This handout concerns a DUF1804 family protein from Gammaproteobacteria, and a small designed protein of 80 residues meant to bind it.

Target sequence: MPNQNVNTKARQIIEKVRSDYGYTFEEMAEMCGVATGSIQRWYSTSKAKSDKILPLEELVENNRLPADKIADNLIEIYWHIKRPYTLSNIDLRDMSGRERLSQSVIEDIEEFLFEKGFALISDQDDEGRYVYIIIRKKWITKRTRPADRRTLKEYYCKKVEDEFEEAEGW

Starting binder sequence: MRRYSERFARLFVLLAEAYLLEEYEDAVADIRVLSAEAKGNVLVVELDLRLTDGSRKRYRFVIRIVGDLTVSVDYEELPQ

Computed backbone of the complex, before any changes:
Amino acid sequence: MPNQNVNTKARQIIEKVRSDYGYTFEEMAEMCGVATGSIQRWYSTSKAKSDKILPLEELVENNRLPADKIADNLIEIYWHIKRPYTLSNIDLRDMSGRERLSQSVIEDIEEFLFEKGFALISDQDDEGRYVYIIIRKKWITKRTRPADRRTLKEYYCKKVEDEFEEAEGW
Amino acid sequence: MRRYSERFARLFVLLAEAYLLEEYEDAVADIRVLSAEAKGNVLVVELDLRLTDGSRKRYRFVIRIVGDLTVSVDYEELPQ
Repeated sequence: MPNQNVNTKARQIIEKVRSDYGYTFEEMAEMCGVATGSIQRWYSTSKAKSDKILPLEELVENNRLPADKIADNLIEIYWHIKRPYTLSNIDLRDMSGRERLSQSVIEDIEEFLFEKGFALISDQDDEGRYVYIIIRKKWITKRTRPADRRTLKEYYCKKVEDEFEEAEGW
Repeated sequence: MRRYSERFARLFVLLAEAYLLEEYEDAVADIRVLSAEAKGNVLVVELDLRLTDGSRKRYRFVIRIVGDLTVSVDYEELPQ
């Protein structure tokens, strides 16, 4: 097709690469063999030469899973083994089909899991490496009994009182 | 590189409790942490499980971090 010289979806492609992979504009520029300023212009205009943006377009078209499908797969595993389980950051990245996993994607996975009755809970070591646990939300709710809700209500009321005292200029 | 079970202790206690909650489900009345002792890459957790029928069970979990943050869980019911 002789008139396919310009990709008019450049902003959309750049946004998806950023959200799905966490690459900076500088990193995208390196992948495309262009200056970072070119990525900025592509983002602002949504227009790029098709052959120059192709590396980013191929990342978008790779066989990678969106966050909701990753969440579905995590839930499927849960029901196969029928107990809580753990994942490293590497495990989660590999399940996504990505070379790099952005914090935005992790937060989306957590949100989809939560909507479907599961929790993604994590902590990190001193070097910033994560361990994730998949558990049913039902078990978190069971640990927060009616007494826990009463305690939270009392804390909320105290917080309001503290804010009122601060507003009075003390 | 350090993999302290102390840093993950709260997470691993939650994991141990979740194991019992999944196994016993609505039969669980309460779970209490009797001890949680970390040594190197190992956390040993003892839990007291109280069931809705009034019975009590005691469990020991041994939770290890191995290799590249792989977590291994072994557990057993303790004799009364």

Every structure here, and every verdict on binding, comes from a computed prediction of the interface; nothing has been measured in a laboratory.

Q: The first candidate changes the starting design by one substitution, phenylalanine 8 to arginine. Phe8 sits on the binder's first helix, where it packs against the target's Asp123, Gln124, Asp125 and Val131. Evaluate the substitution: better binder, worse binder, or equivalent?

A: Worse binder, by prediction, so the starting design remains the current lead. Arg8 forms a salt bridge with the target's Asp123 and still packs on Val131, but the pose shifts, and the binder's Arg7 loses its hydrogen bond to the backbone of the target's Gln124. A likely reason is that one charge pair does not repay the loss of a broad nonpolar contact.

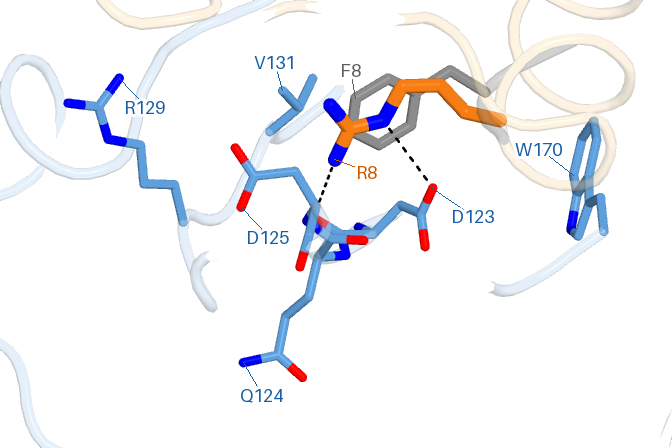
Phenylalanine 8 to arginine, with the old side chain in gray, the new one in orange and target residues including Asp123, Gln124, Asp125 and Val131 in blue. Only one of the repeated predictions is pictured each time, with dashes for its possible hydrogen bonds; some don't hold up in repeat predictions, and the text doesn't count them.

Q: The next candidate carries leucine 69 to methionine. Leu69 lies in a binder loop and packs on the target's Arg129 and Val131. If this variant were made, would it lose its grip on the target?

A: No, its grip is predicted to tighten, and this candidate becomes the current lead. Met69 packs on the same two target residues, Arg129 and Val131. The pose shifts: the binder's Val71 now reaches the target's Val131, while Leu11 gives up Ser122 and Val131 and Leu14 gives up Ile121. Methionine's longer, more flexible side chain may settle better here, but the contacts alone don't show why it wins.

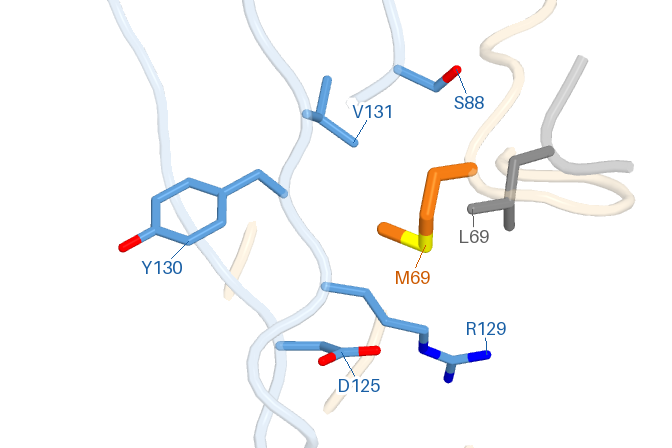
Leucine 69 to methionine, shown with the target's Ser88, Asp125, Arg129, Tyr130 and Val131.

Q: With Met69 in place, a candidate tries leucine 11 to phenylalanine. Leu11, on the first helix, packs on the target's Ile121 and Ile133. Is this a gain-of-affinity substitution?

A: No, it is predicted to reduce affinity, and the current lead stays. Phe11 touches more of the target than leucine did, adding Ser122, Asp123 and Val131 to the two isoleucines. Elsewhere, the binder's Val71 loses its contact with the target's Val131. The larger ring may be too bulky for this spot, though the local contacts by themselves would suggest a gain.

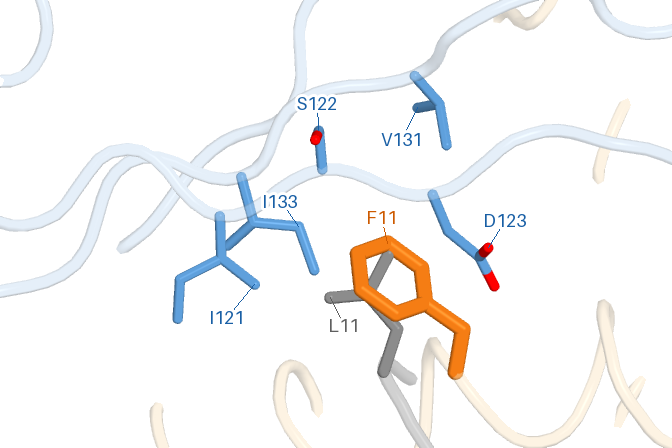
Leucine 11 to phenylalanine, shown with the target's Ile121, Ser122, Asp123, Val131 and Ile133.

Q: Another candidate makes glutamate 17 to glycine in the first helix. In the current lead, Glu17 makes only marginal contact with the target's Arg143. Can I order it without worrying about losing binding?

A: No, binding likely drops, and by a large margin in the prediction. The current lead is kept. No reliable placement of this variant on the target emerges, so there are no new contacts to read. Since Glu17 gives little direct contact, the harm probably comes from glycine's flexibility, which tends to weaken a helix.

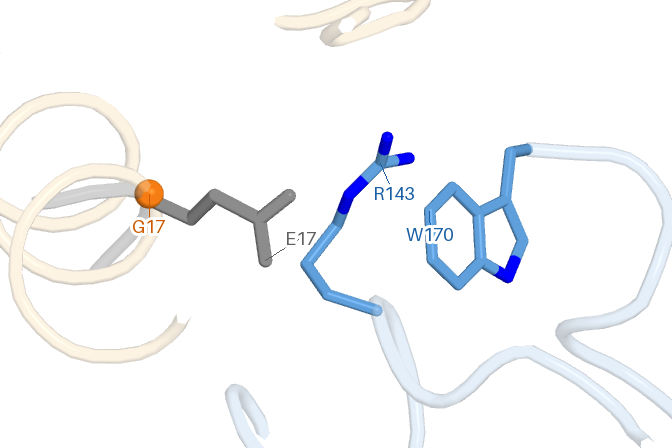
Glutamate 17 to glycine, laid onto the earlier design's pose, with the target's Arg143 and Trp170.

Q: Position 11 returns, this time as leucine 11 to alanine. The leucine being replaced packs on the target's Ile121 and Ile133. Evaluate the substitution: better binder, worse binder, or equivalent?

A: Worse binder, the model expects, and the current lead is unchanged. Ala11 no longer meets the isoleucines; it packs on the target's Tyr156 instead, and its backbone hydrogen-bonds to that residue. The binder's Glu25 also loses its packing on the target's Trp139. Alanine's small side chain probably leaves the two isoleucines without a partner.

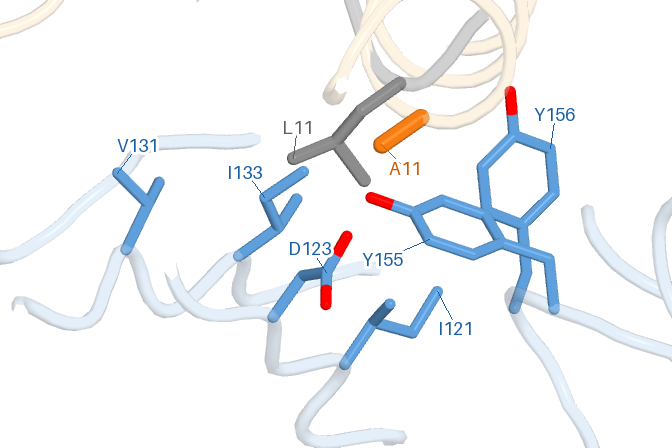
Leucine 11 to alanine, shown with the target's Ile121, Asp123, Val131, Ile133, Tyr155 and Tyr156.

Q: This candidate carries glutamate 25 to proline. Glu25 is in the loop after the first helix and packs on the target's Trp139. If the variant were made, would it lose its grip?

A: Yes, its grip is predicted to loosen, so the lead does not change. Pro25 has no steady contact with the target. The binder's Leu11 picks up the target's Val131, but that does not make up the difference. The plain reading is that the loss of contact with Trp139 costs binding; proline's rigidity may also disturb the loop.

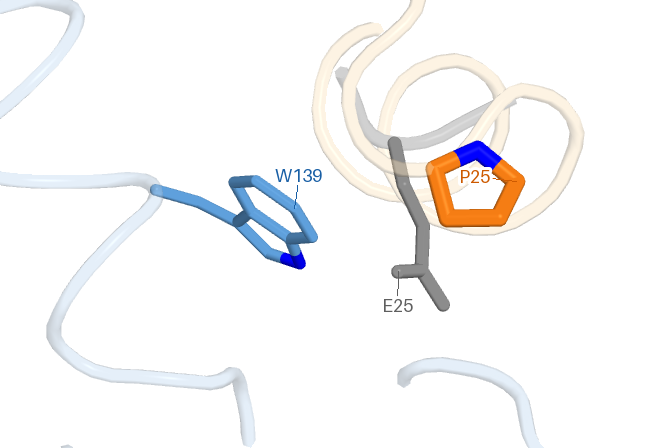
Glutamate 25 to proline, shown with the target's Trp139.

Q: Next comes leucine 21 to aspartate, near the end of the first helix. Leu21 packs on the target's Trp139, Lys142 and Arg143. Is this a gain-of-affinity substitution?

A: No, affinity is predicted to fall, and the current lead holds. Asp21 forms a salt bridge with the target's Arg143 and still packs on Trp139, but contact with Lys142 goes. Other charged contacts appear too, including one between the binder's Arg7 and the target's Asp126. Even beside basic residues, a short charged side chain seems a poor exchange for leucine's nonpolar surface.

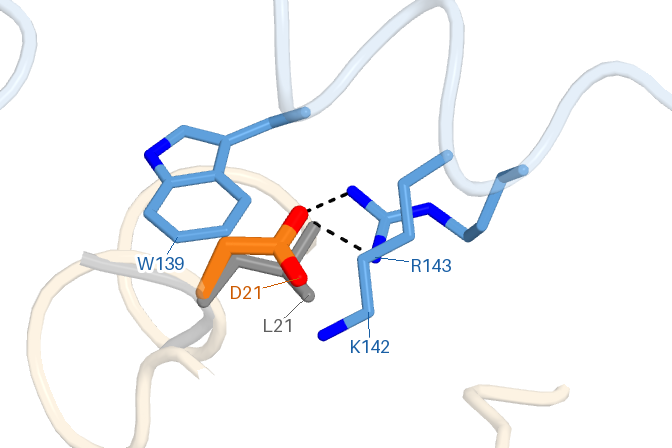
Leucine 21 to aspartate, shown with the target's Trp139, Lys142 and Arg143.

Q: A candidate now tests alanine 29 to leucine. Ala29 is in the binder's first strand and has no steady contact with the target. Can I order it without worrying about losing binding?

A: Yes, binding should hold steady: the prediction puts it about level with the current lead, which is retained. Leu29 makes no steady contact with the target either. Small gains appear elsewhere, with the binder's Leu11 on the target's Val131 and Leu14 on Ile133. A position that faces no target residue is likely to have little direct say in binding.

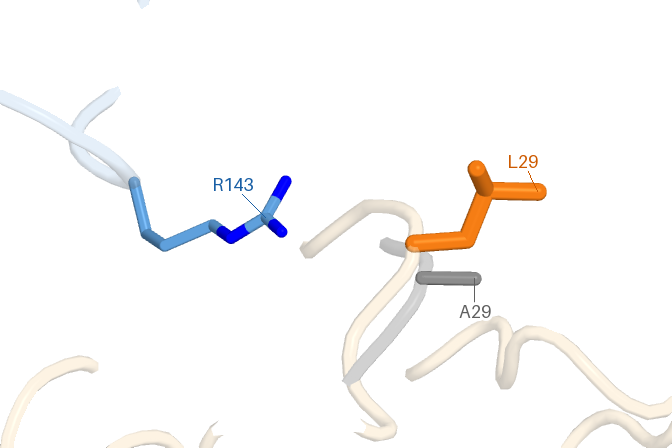
Alanine 29 to leucine, shown with the target's Arg143.

Q: Back at position 8, the substitution is phenylalanine 8 to methionine. The phenylalanine packs on the target's Asp123, Gln124, Asp125 and Val131. Evaluate it: better binder, worse binder, or equivalent?

A: Worse binder, according to the prediction, and the current lead remains. Met8 keeps Asp123, Gln124 and Asp125 but loses the target's Val131. The binder's Phe12 gains Ile133 and Met69 gains Asp125, while Val71 lets go of Val131. Losing nonpolar contact with Val131 is a plausible cause, though the gains nearby make the balance hard to read.

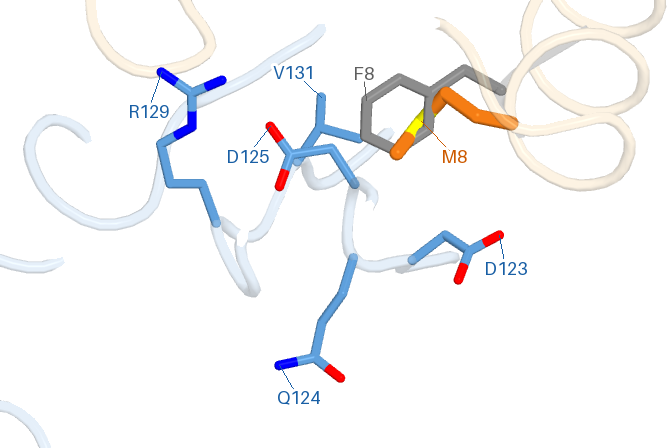
Phenylalanine 8 to methionine, shown with the target's Asp123, Gln124, Asp125, Arg129 and Val131.

Q: Another first-helix candidate swaps leucine 14 to lysine. Leu14 packs on the target's Ile135. If this variant were made, would it lose its grip on the target?

A: Yes, its grip is predicted to loosen badly, and the lead is not replaced. The model finds no trustworthy placement for the variant, so no new contacts can be described. The likely trouble is a positive charge put where the binder had offered a nonpolar side chain to an isoleucine.

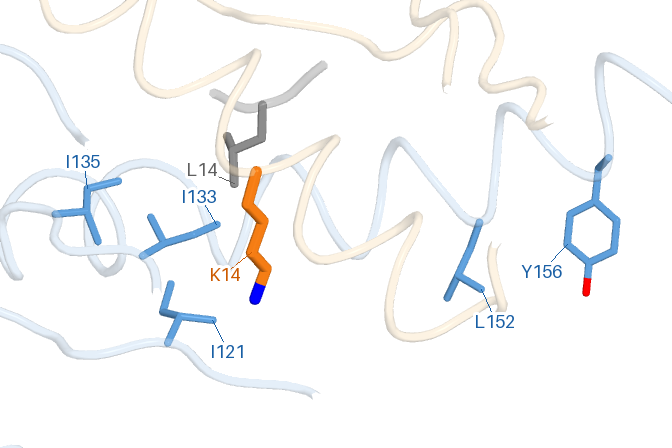
Leucine 14 to lysine, shown with the target's Ile121, Ile133, Ile135, Leu152 and Tyr156.

Q: Position 8 is tried with phenylalanine 8 to glutamine. The residue replaced is the same phenylalanine, resting on the target's Asp123, Gln124, Asp125 and Val131. Is this a gain-of-affinity substitution?

A: No, it is predicted to reduce affinity sharply; the current lead carries on. Here too the model cannot settle on a dependable pose. Glutamine is polar, and it probably cannot replace the nonpolar contact that phenylalanine gives.

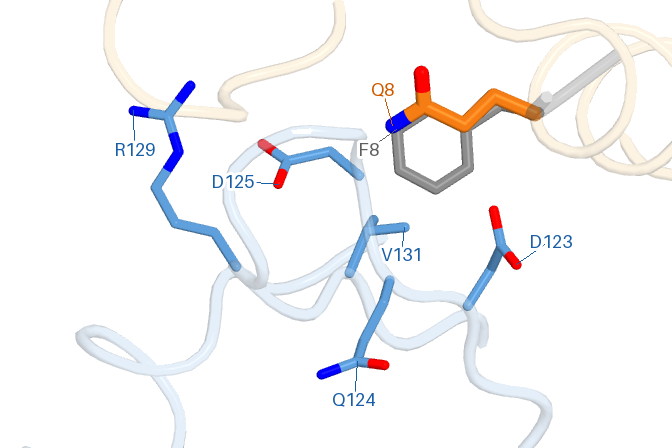
Phenylalanine 8 to glutamine, shown with the target's Asp123, Gln124, Asp125, Arg129 and Val131.

Q: A closer relative follows at the same place: phenylalanine 8 to tyrosine, which keeps the ring and adds a hydroxyl. The old side chain touches the target's Asp123, Gln124, Asp125 and Val131. Can I order it without worrying about losing binding?

A: No, binding likely drops, and the predicted fall is large. The current lead stays. Tyr8 still packs on Asp123, Gln124 and Val131, and its side chain hydrogen-bonds to the backbone of the target's Asp125. The binder's Leu14, however, loses Ile135. The added polar group may be unwelcome here, but the contacts do not explain so large a fall.

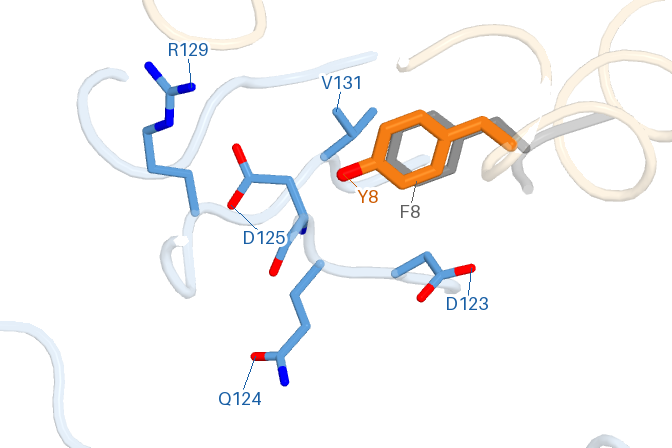
Phenylalanine 8 to tyrosine, shown with the target's Asp123, Gln124, Asp125, Arg129 and Val131.

Q: Position 11 comes up once more, with leucine 11 to aspartate. Leu11 still packs on the target's Ile121 and Ile133 in the current lead. Evaluate the substitution: better binder, worse binder, or equivalent?

A: Better binder, in the prediction, and it becomes the current lead. Asp11 itself gains nothing obvious: it sits near the target's Asp123, a like charge. But the pose shifts, and the binder's Asp68 forms a salt bridge with the target's Arg129, Tyr4 hydrogen-bonds to Arg129, and Val33 packs on Leu152. Those distant gains may account for the improvement; the contact at position 11 does not.

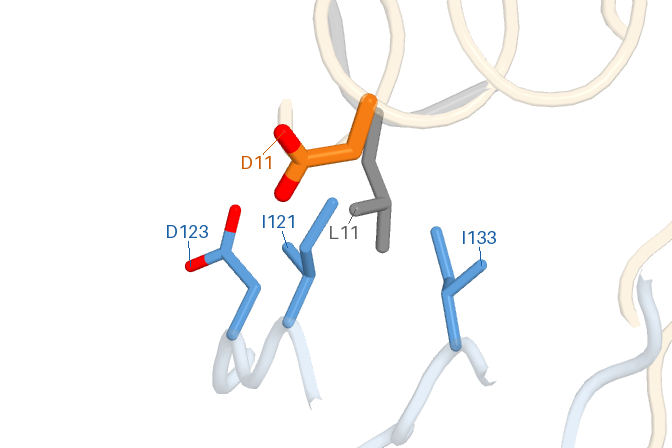
Leucine 11 to aspartate, the old binder laid onto the new pose, with the target's Ile121, Asp123 and Ile133.

Q: Starting from the Asp11 design, a candidate makes arginine 10 to leucine. Arg10, on the first helix, lies close to the target's Arg149, another positive charge. If this variant were made, would it lose its grip?

A: Yes, its grip is predicted to loosen, and the current lead stands. Leu10 packs on the target's Lys153, and the like-charge pairing disappears. Yet the binder's Tyr4 and Asp68 lose their bonds to the target's Arg129, and Val33 loses Leu152. The loss of those distant contacts, the salt bridge above all, probably outweighs the local relief.

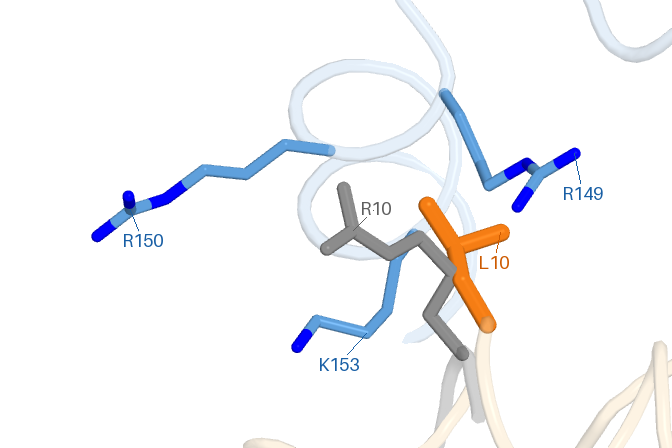
Arginine 10 to leucine, shown with the target's Arg149, Arg150 and Lys153.

Q: The next candidate takes phenylalanine 8 to leucine. In the current lead, Phe8 packs on the target's Asp123, Gln124, Asp125 and Val131. Is this a gain-of-affinity substitution?

A: Yes, affinity is predicted to improve, and this design is the new current lead. Leu8 packs on Asp123 and Asp125, and its backbone hydrogen-bonds to Asp123. The pose shifts so that the binder's Arg3 forms a salt bridge with the target's Asp125 and a backbone hydrogen bond with Asp126. Tyr4 and Arg7 lose some contacts. A smaller nonpolar side chain may let the binder's end sit closer to these acidic residues.

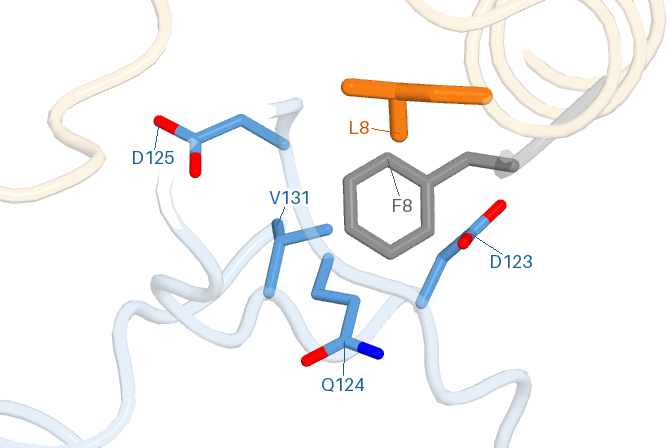
Phenylalanine 8 to leucine, shown with the target's Asp123, Gln124, Asp125 and Val131.

Q: One residue back along the helix, a candidate tries arginine 7 to methionine. Arg7 packs on the target's Asp123 and forms a salt bridge with it. Can I order it without worrying about losing binding?

A: No, binding likely drops, so the current lead is kept. Met7 has only a glancing contact with Asp123, and the binder's Asp30 also loses its salt bridge with the target's Arg143. Methionine carries no charge, so it cannot pair with the aspartate as arginine does; that is the probable cost.

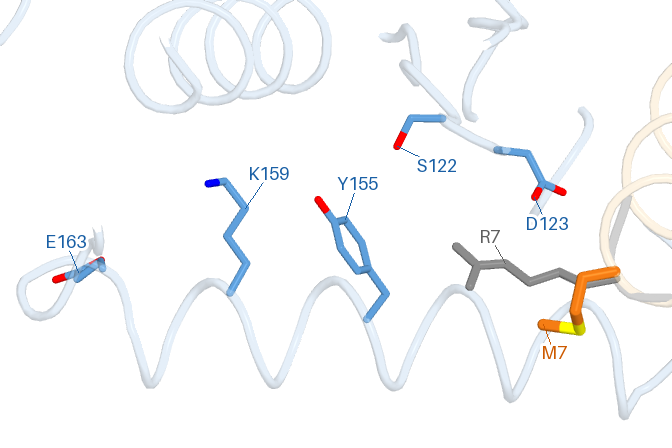
Arginine 7 to methionine, shown with target residues including Ser122, Asp123, Tyr155 and Lys159.

Q: At the far end of the first helix, a candidate has glutamate 22 to tyrosine. Glu22 hydrogen-bonds to the target's Tyr78 and Trp139, packs on both and on Pro84, and forms a salt bridge with Arg136. Evaluate it: better binder, worse binder, or equivalent?

A: Worse binder, and by a wide margin in the prediction; the current lead is retained. Tyr22 packs on the target's Tyr78, Lys82 and Arg83, and its side chain hydrogen-bonds to the backbone of Lys82. The salt bridge to Arg136 is gone, and the binder's Glu25 loses Trp139. The missing negative charge is the likeliest reason.

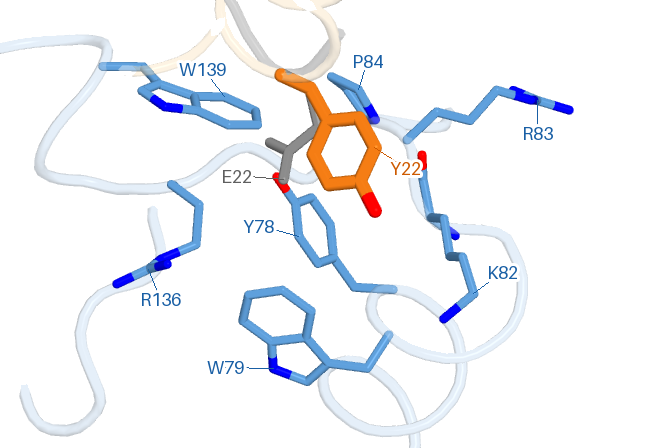
Glutamate 22 to tyrosine, shown with target residues including Tyr78, Lys82, Arg83, Arg136 and Trp139.

Q: Tyrosine is tested at position 8 again, now as leucine 8 to tyrosine. Leu8 packs on the target's Asp123 and Asp125, and its backbone hydrogen-bonds to Asp123. If this variant were made, would it lose its grip?

A: Yes, its grip is predicted to loosen greatly, and the current lead keeps its place. Tyr8 packs on Asp123, Gln124 and Val131, but the pose shifts and the binder's Arg3 loses both its salt bridge with Asp125 and its backbone bond with Asp126. The bulkier, more polar side chain probably does not suit the close fit that leucine allows.

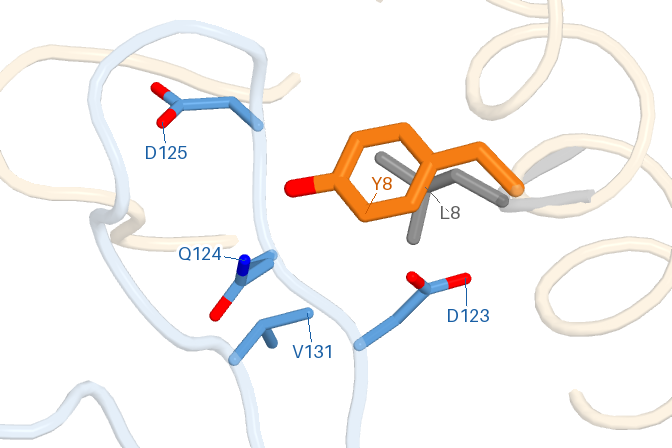
Leucine 8 to tyrosine, the old binder laid onto the new pose, with the target's Asp123, Gln124, Asp125 and Val131.

The best design overall is therefore the one carrying Leu8, Asp11 and Met69, predicted to bind far better than the starting design.

Final binder sequence: MRRYSERLARDFVLLAEAYLLEEYEDAVADIRVLSAEAKGNVLVVELDLRLTDGSRKRYRFVIRIVGDMTVSVDYEELPQ

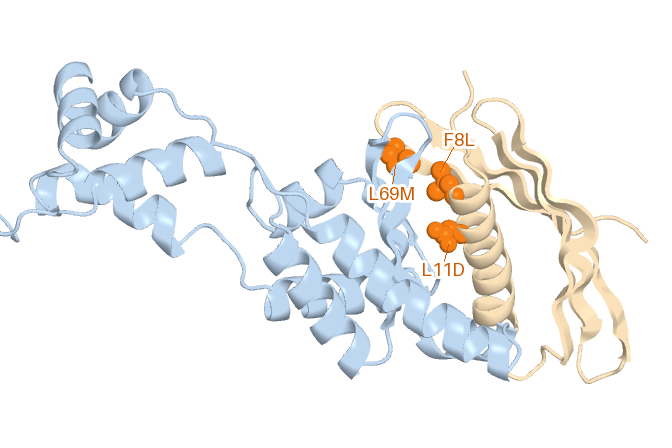
The whole final complex, with the target in pale blue, the binder in pale orange and the side chains that differ from the start as orange spheres.

What does this target want from a binder? The predictions favor a first helix that offers nonpolar side chains in some places and well-placed charges in others. Position 8, beside the target's Asp123 and Asp125, favors a nonpolar residue, with leucine best in the later background; arginine, glutamine and tyrosine all fare worse, and methionine does too, though it was tried only before Asp11 was present. Position 14 should stay nonpolar against Ile135, and position 21 against Trp139 and its basic neighbors.

Charge helps where it meets its opposite: Arg7 with the target's Asp123, and Glu22 with Arg136. Arg3 with Asp125 and Asp68 with Arg129 look useful too, but neither was tested alone. Position 11 favors aspartate over leucine, phenylalanine or alanine, for reasons its own contacts do not supply. Methionine at 69 is favored over leucine, and Glu25 is worth keeping near Trp139. Avoid glycine at 17, proline at 25 and leucine at 10, and do not count on a new salt bridge or hydrogen bond to repay lost nonpolar contact.